# Editing a minibinder against an archaeal ZPR1-type protein

The target is an archaeal zinc finger ZPR1-type domain-containing protein, or possibly one domain of it.

Target sequence: MLIQCPICKKGKLNFESRKHEIPYFGEVIETLVYCPICGYKHVDTLTFGEKEPVRYILKVSGEEDLKIRVVRSSRCRIKIPELGVTVTPGAYCEGFISNVEGVLCRIEDVVKFARRWNEKKANKLLLEIDKIKKGKKEIHLIFEDPTGNSAIISKKVRKEKLEI

Starting binder sequence: MKKLSKKEIDQLADEMYEVQKKYADPENEKKYKAAVQKLVKKYGNLAKLFASFFVVFRNKDGSPTNNDKADEIVIGGFNPDLLKQVEKIQKN

Co-folded model of the target and the binder:
Amino acid sequence: MLIQCPICKKGKLNFESRKHEIPYFGEVIETLVYCPICGYKHVDTLTFGEKEPVRYILKVSGEEDLKIRVVRSSRCRIKIPELGVTVTPGAYCEGFISNVEGVLCRIEDVVKFARRWNEKKANKLLLEIDKIKKGKKEIHLIFEDPTGNSAIISKKVRKEKLEI
Amino acid sequence: MKKLSKKEIDQLADEMYEVQKKYADPENEKKYKAAVQKLVKKYGNLAKLFASFFVVFRNKDGSPTNNDKADEIVIGGFNPDLLKQVEKIQKN
């Protein structure tokens, strides 16, 4: 079935998928949908079945921790209390396979755009994120996923049941 | 696709931000989607890309604010490439 691009309505969406086997987590299908005409793009992750609701808590304490792998489903809430940052699941949320640095970079891009509405707070956050990326500030990265389909892949992570 | 001037893109961004401040909480999802559809009517389908980008600054009590001493930032649409997509789409 060919699906029309929801943005330009002239292109037909291309669909690509890639299967990943992630140690200690399992199989994840990474999907990419894109329009070759206008450049619309959406990335997500799919897993098989639902797991137990889960919380992961990782203390990020230096540049080596930036490489720690993460899997995020579109239902995962991300929190960084030291920054006052919460990423909520929503109607257009993406899932992704990345690492701690990739999460921070995604937050940076959103914060840069938000300068237009709160420039001083946005700039303070960007400076704080830069310190984290340079290993000069410690934070806690928290994933909360009611579907159980997210994870922070590290021997140092704390894993808890997420109470509804 | 309707091509928006830079002024219209800025207006769309600001109007979408006000929608997000008003309807940020999950209980308002129906109202949020309805408000987004009004912006799609006004600005065209590009508004859908801005709706996938959700940002609110808040005080400790959860109320929205643009004060530089805001205690938190809540992000809903978490696709950083989308901002680059908006820019790219408008160049075409």

Every structure and binding effect here comes from computation rather than measurement.

## The strand pairing and nearby hydrophobic surface

Design 1 edits the starting binder, our reference, with Tyr17→Leu and Ile75→Leu, and is predicted to weaken binding sharply. In helix 1, Leu17 still meets target Trp117. In strand 2, Leu75 keeps its backbone pairing with target Thr86 and Thr88, but loses a further hydrogen bond to Thr88. These small changes hardly explain so large a drop.

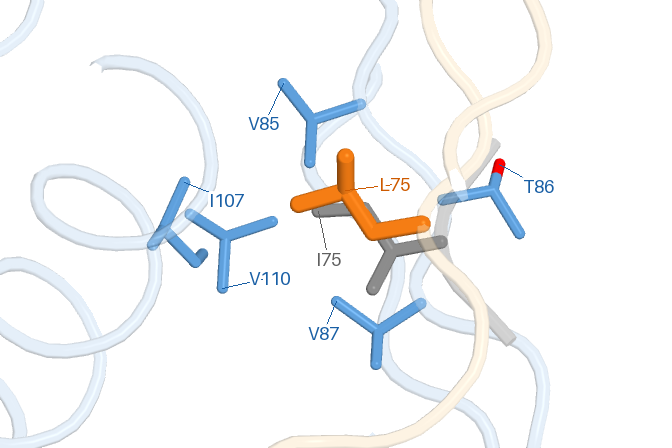
Ile75→Leu near target Thr86, Val87 and Val110, with the old side chain gray, the new one orange and target residues blue. These views use one predicted model apiece and draw its polar contacts as dashes; the description keeps to bonds found in a majority of the models.

Design 2 combines Phe54→His and Ile73→Met, and the modelled interaction holds level. The binder's Phe54 only grazed the target, so there was little to lose. Met73 preserves strand 2's pairing with target Gly84 and Thr86 and its contact with Leu125, trading Val85 for Val110 and Val111. This site seems to accept a flexible hydrophobic chain.

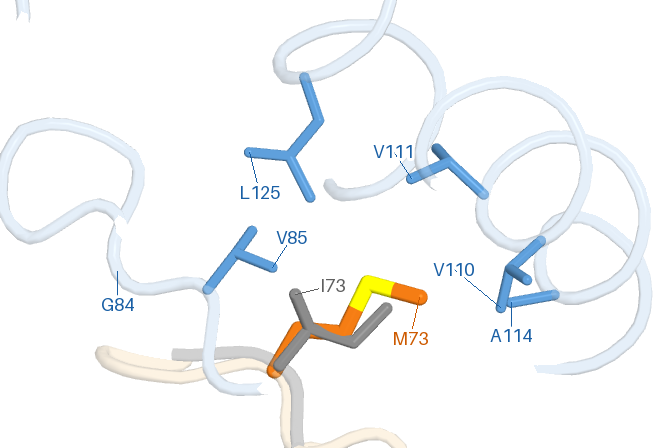
Ile73→Met among target Val85, Val110, Val111 and Leu125.

With Ala51→Met, Phe53→Tyr and Leu83→Glu, design 3 ties the reference in the prediction. Met51 reaches further onto target Tyr92, and Tyr53 covers target Val110 and Phe113 as before. Glu83, in helix 4, largely lets go of that phenylalanine. Gains and losses may cancel.

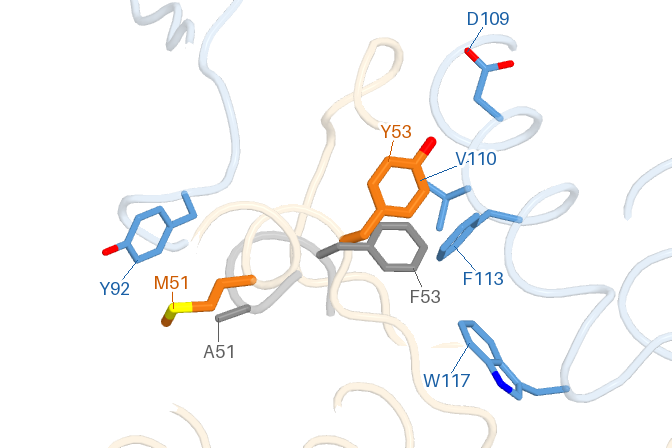
Phe53→Tyr and Ala51→Met beside target Tyr92, Val110 and Phe113.

Design 4, Glu72→Leu with Phe78→Leu, is predicted to destabilize the complex. The binder's Phe78 projects from a loop into a largely hydrophobic pocket. Leucine retains target Val87, Arg106 and Ile107 there but loses Ile78, Phe96 and Val110, suggesting that the pocket prefers a larger ring. The binder also shifts, with Leu72 making the strand contacts that Ile73 made, so either edit could be responsible.

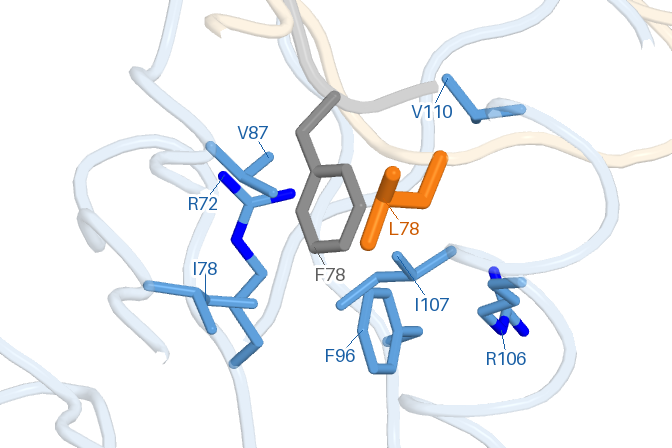
Phe78→Leu among target Ile78, Val87, Phe96, Arg106, Ile107 and Val110.

Ala13→Leu, Leu83→Glu and Ile89→Arg make design 5, which underperforms in silico. Leu13 gains contact with target Phe113 and Arg116, while Glu83 leaves Phe113. At the end of helix 4, Arg89 gives up target Ile7 and scarcely reaches Cys38. Since design 3 tolerated Glu83, the charge replacing hydrophobic Ile89 is a plausible cause.

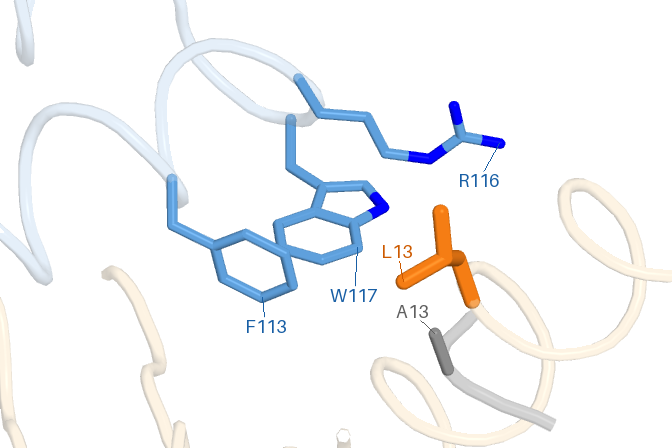
Ala13→Leu beside target Phe113, Arg116 and Trp117.

Design 6 carries Phe53→Met and Ile73→Leu, and the modelled interaction gets stronger. Met53 keeps target Val110 and Phe113. Leu73 keeps the strand pairing and target Leu125, though it loses Val85. Elsewhere, binder Val55 gains target Phe113. A better hydrophobic fit is possible, but the contacts show no clear cause. Both edits enter the reference.

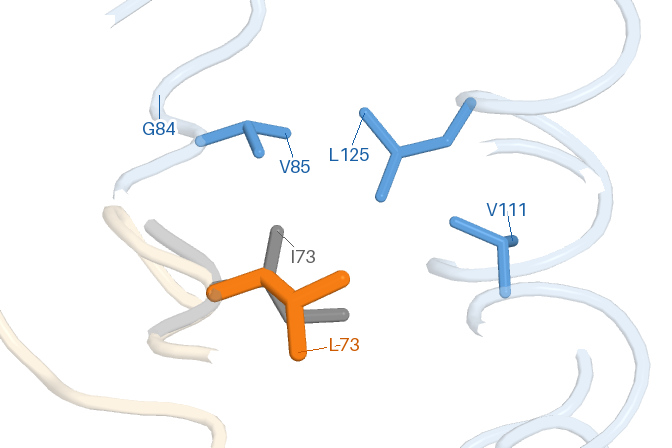
Ile73→Leu near target Gly84, Val85, Val111 and Leu125.

## The polar rim

Design 7 introduces Lys41→Glu and Asn45→Thr, leaving predicted binding essentially unchanged. Binder position 41, in helix 2, stays clear of the target with either charge. In helix 3, Thr45 preserves the hydrogen bond to the backbone of target Ile7 and adds contact with Lys9. Either small polar side chain seems adequate.

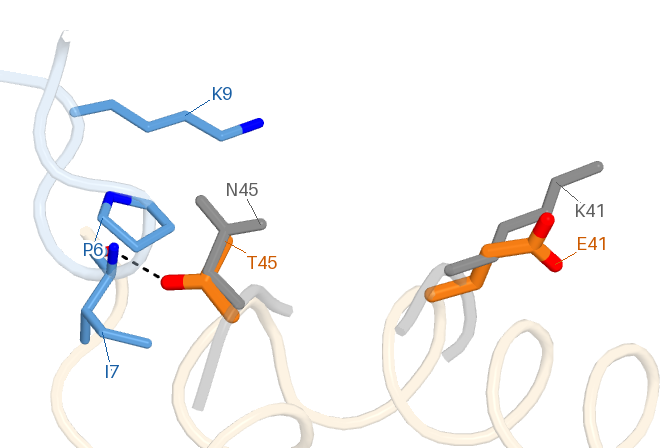
Asn45→Thr and Lys41→Glu, with target Pro6, Ile7 and Lys9.

Design 8, Asp68→Glu with Lys88→Arg, comes out ahead in the prediction. The binder's loop residue 68 already touched target Lys120, and the longer glutamate now forms a salt bridge with it. In helix 4, Arg88 turns a simple contact with target Gly39 into a hydrogen bond to its backbone, despite approaching the positive target Lys41. Either new interaction could help, and both edits carry forward.

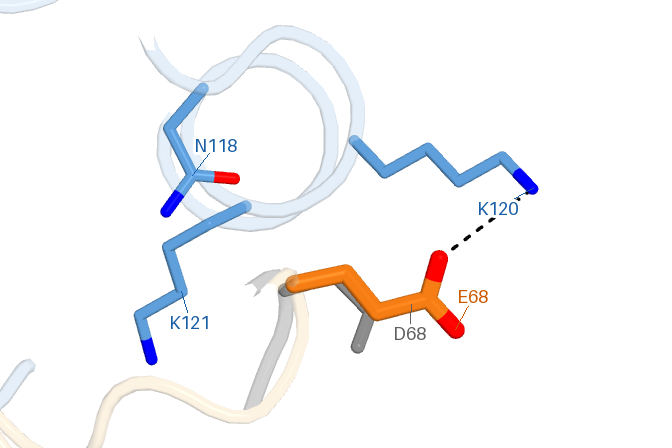
Asp68→Glu near target Asn118, Lys120 and Lys121.

Lys21→Phe, Leu46→Ile and Asn79→Lys make design 9, which is predicted to stabilize the complex. Phe21 stays away from the target, and Ile46 only brushes target Ile7. The loop residue Asn79 hardly reached target Glu94, but lysine forms a salt bridge with it and a hydrogen bond to the backbone of target Lys41. That is the likeliest source of the gain, though it is not tested alone. All three edits join the reference.

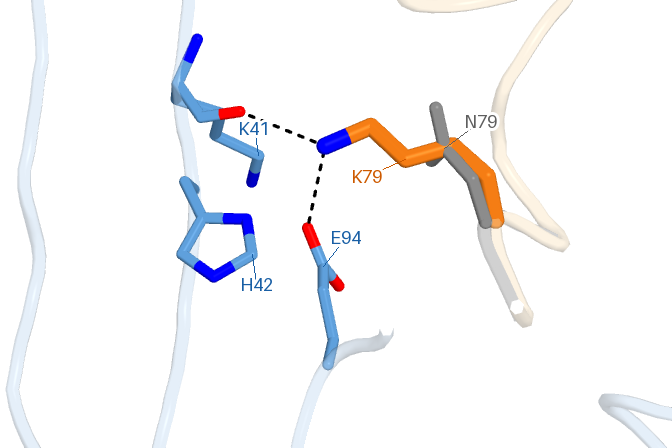
Asn79→Lys beside target Lys41, His42 and Glu94.

## Strand 2 and the flanking helices

In design 10, Leu49→Ile and Leu73→Lys, the modelled interaction gets much weaker. Ile49 keeps target Tyr40 and adds Ile7. Lys73, however, loses both the strand pairing and target Leu125, and the binder settles in a shifted position. A charge probably suits this hydrophobic site poorly.

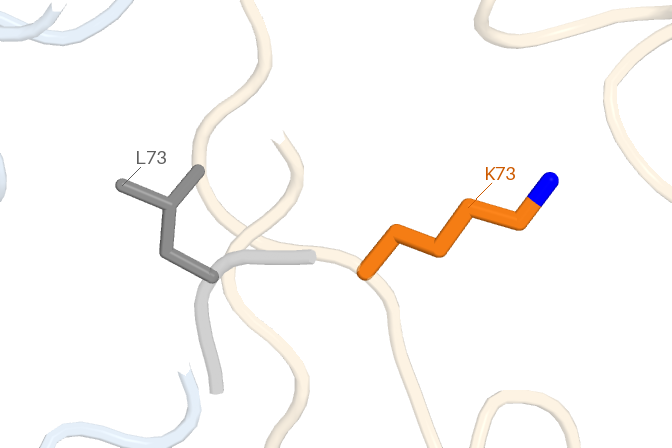
Leu73→Lys, with the old binder overlaid on the new pose and no target residue close enough to draw.

Design 11 pairs Leu73→Ser with Arg88→Asp and falls far behind in the prediction. Ser73 retains the backbone pairing but no longer reaches target Leu125, while Asp88 loses the hydrogen bond to target Gly39. Strand pairing alone appears insufficient, although either loss could contribute.

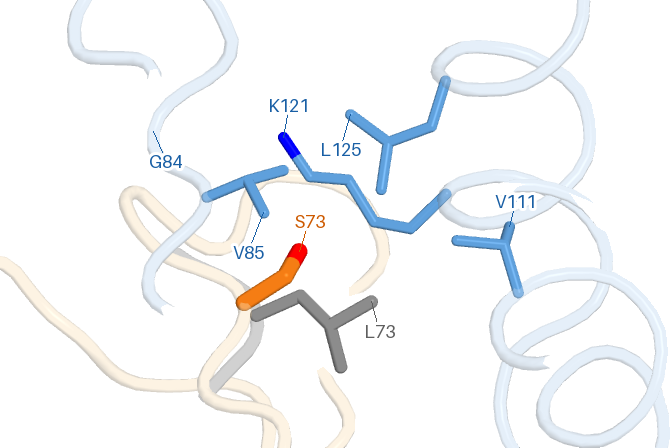
Leu73→Ser near target Gly84, Val85, Val111 and Leu125.

Tyr17→Ile and Leu73→Asn, in design 12, are predicted to destabilize the complex severely. Ile17 still meets target Trp117, but Asn73 abandons the strand pairing and target Leu125, merely grazing Lys121. The binder adopts a different pose, consistent with position 73 serving as a hydrophobic anchor.

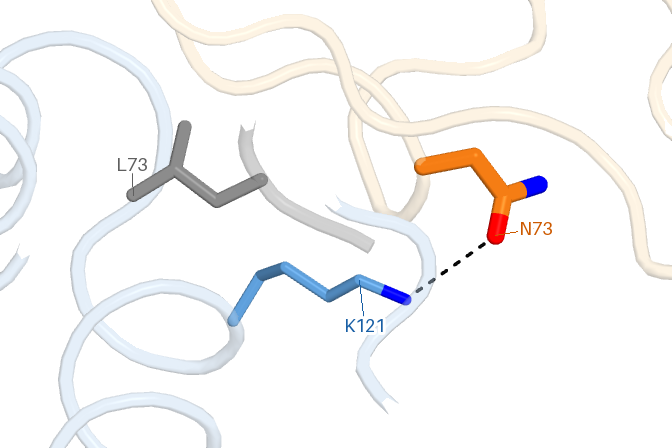
Leu73→Asn near target Lys121, with the old binder overlaid on the new pose.

Design 13 brings Ala13→Asn, Tyr17→Ile and Ile89→Trp, and underperforms badly in silico. Asn13 stays against target Trp117, but Ile17 loses it, and binder Asp14 loses its salt bridge to target Arg116. Trp89 keeps target Ile7 while giving up Cys38 and Tyr40, perhaps because it is too bulky. With both helices disturbed, no single edit can be blamed.

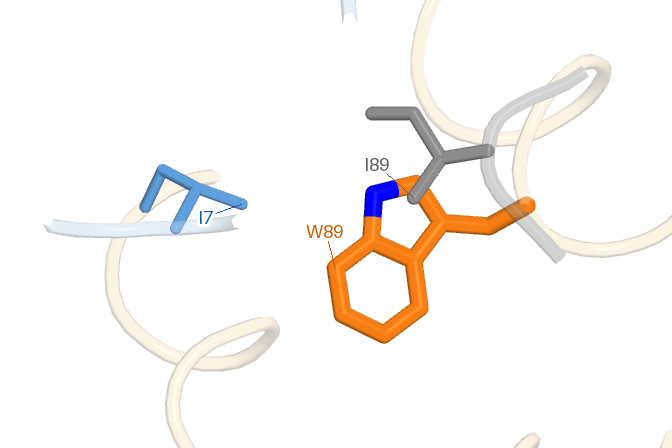
Ile89→Trp beside target Ile7, with the old binder overlaid on the new pose.

For design 14, Ala13→Gly and Glu68→Tyr, predicted binding stays about the same. Gly13 has only a faint contact with target Trp117. Tyr68 lies against target Lys120 without a salt bridge, which suggests that the bridge gained in design 8 is dispensable.

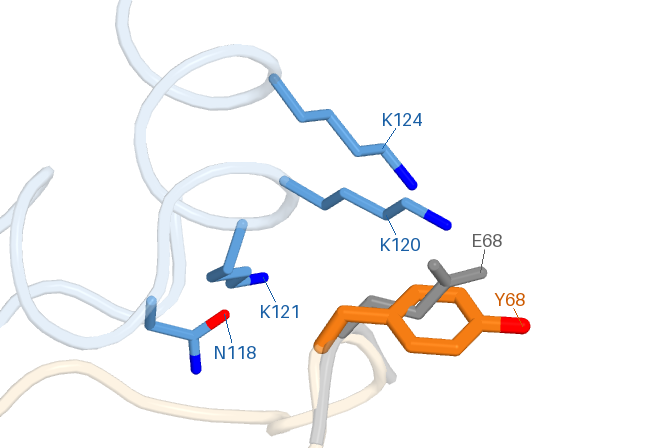
Glu68→Tyr near target Asn118, Lys120, Lys121 and Lys124.

Design 15, Leu73→Phe with Ile75→Glu, is predicted to weaken binding greatly. Both strand residues lose their hold on the target, backbone pairing included, and the binder shifts. Glutamate likely clashes chemically with target Val87 and Val110, and phenylalanine may be too rigid or bulky, but their effects cannot be separated.

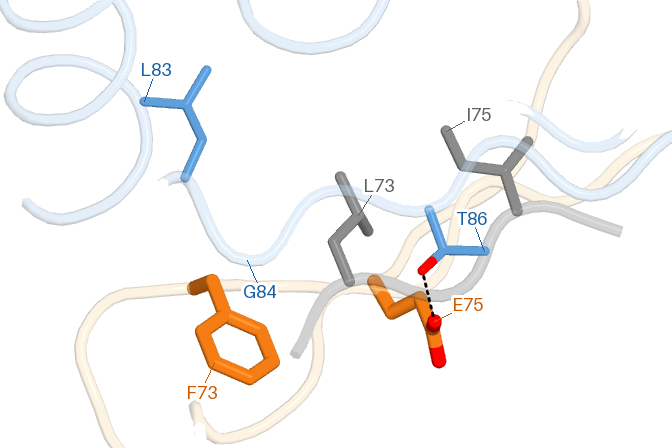
Ile75→Glu and Leu73→Phe with target Leu83, Gly84 and Thr86, the old binder overlaid on the new pose.

## The whole interface

Design 9 is the best overall, far ahead of the start in the prediction and with a confidently modelled interface. It carries Lys21→Phe, Leu46→Ile, Phe53→Met, Asp68→Glu, Ile73→Leu, Asn79→Lys and Lys88→Arg.

Its sequence: MKKLSKKEIDQLADEMYEVQFKYADPENEKKYKAAVQKLVKKYGNIAKLFASMFVVFRNKDGSPTNNEKADELVIGGFKPDLLKQVERIQKN

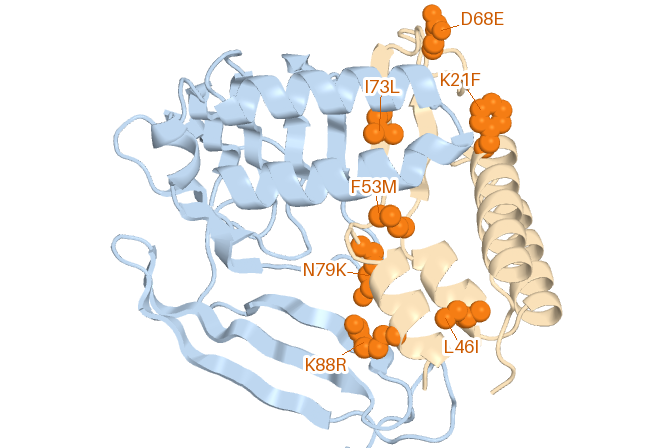
The complete final complex, with the target pale blue, the binder pale orange and side chains that differ from the start as orange spheres.

The predictions favor a binder strand paired with target Gly84, Thr86 and Thr88 and backed by hydrophobic side chains: leucine, isoleucine or methionine at binder position 73, and isoleucine at 75. They also favor Phe78 in the pocket by target Phe96, methionine or an aromatic ring at 53 against target Phe113, Tyr17 against target Trp117, and Ile89 by target Ile7 and Tyr40.

At the rim, they favor binder Lys79 facing target Glu94 and Arg88 reaching the backbone of target Gly39, while positions 45 and 68 allow some variety.

They argue against polar, charged or aromatic residues at binder position 73, a charge at 75, a charge or large ring at 89, and smaller side chains at 17 and 78. Because every design combines edits, these preferences for individual positions remain inferences.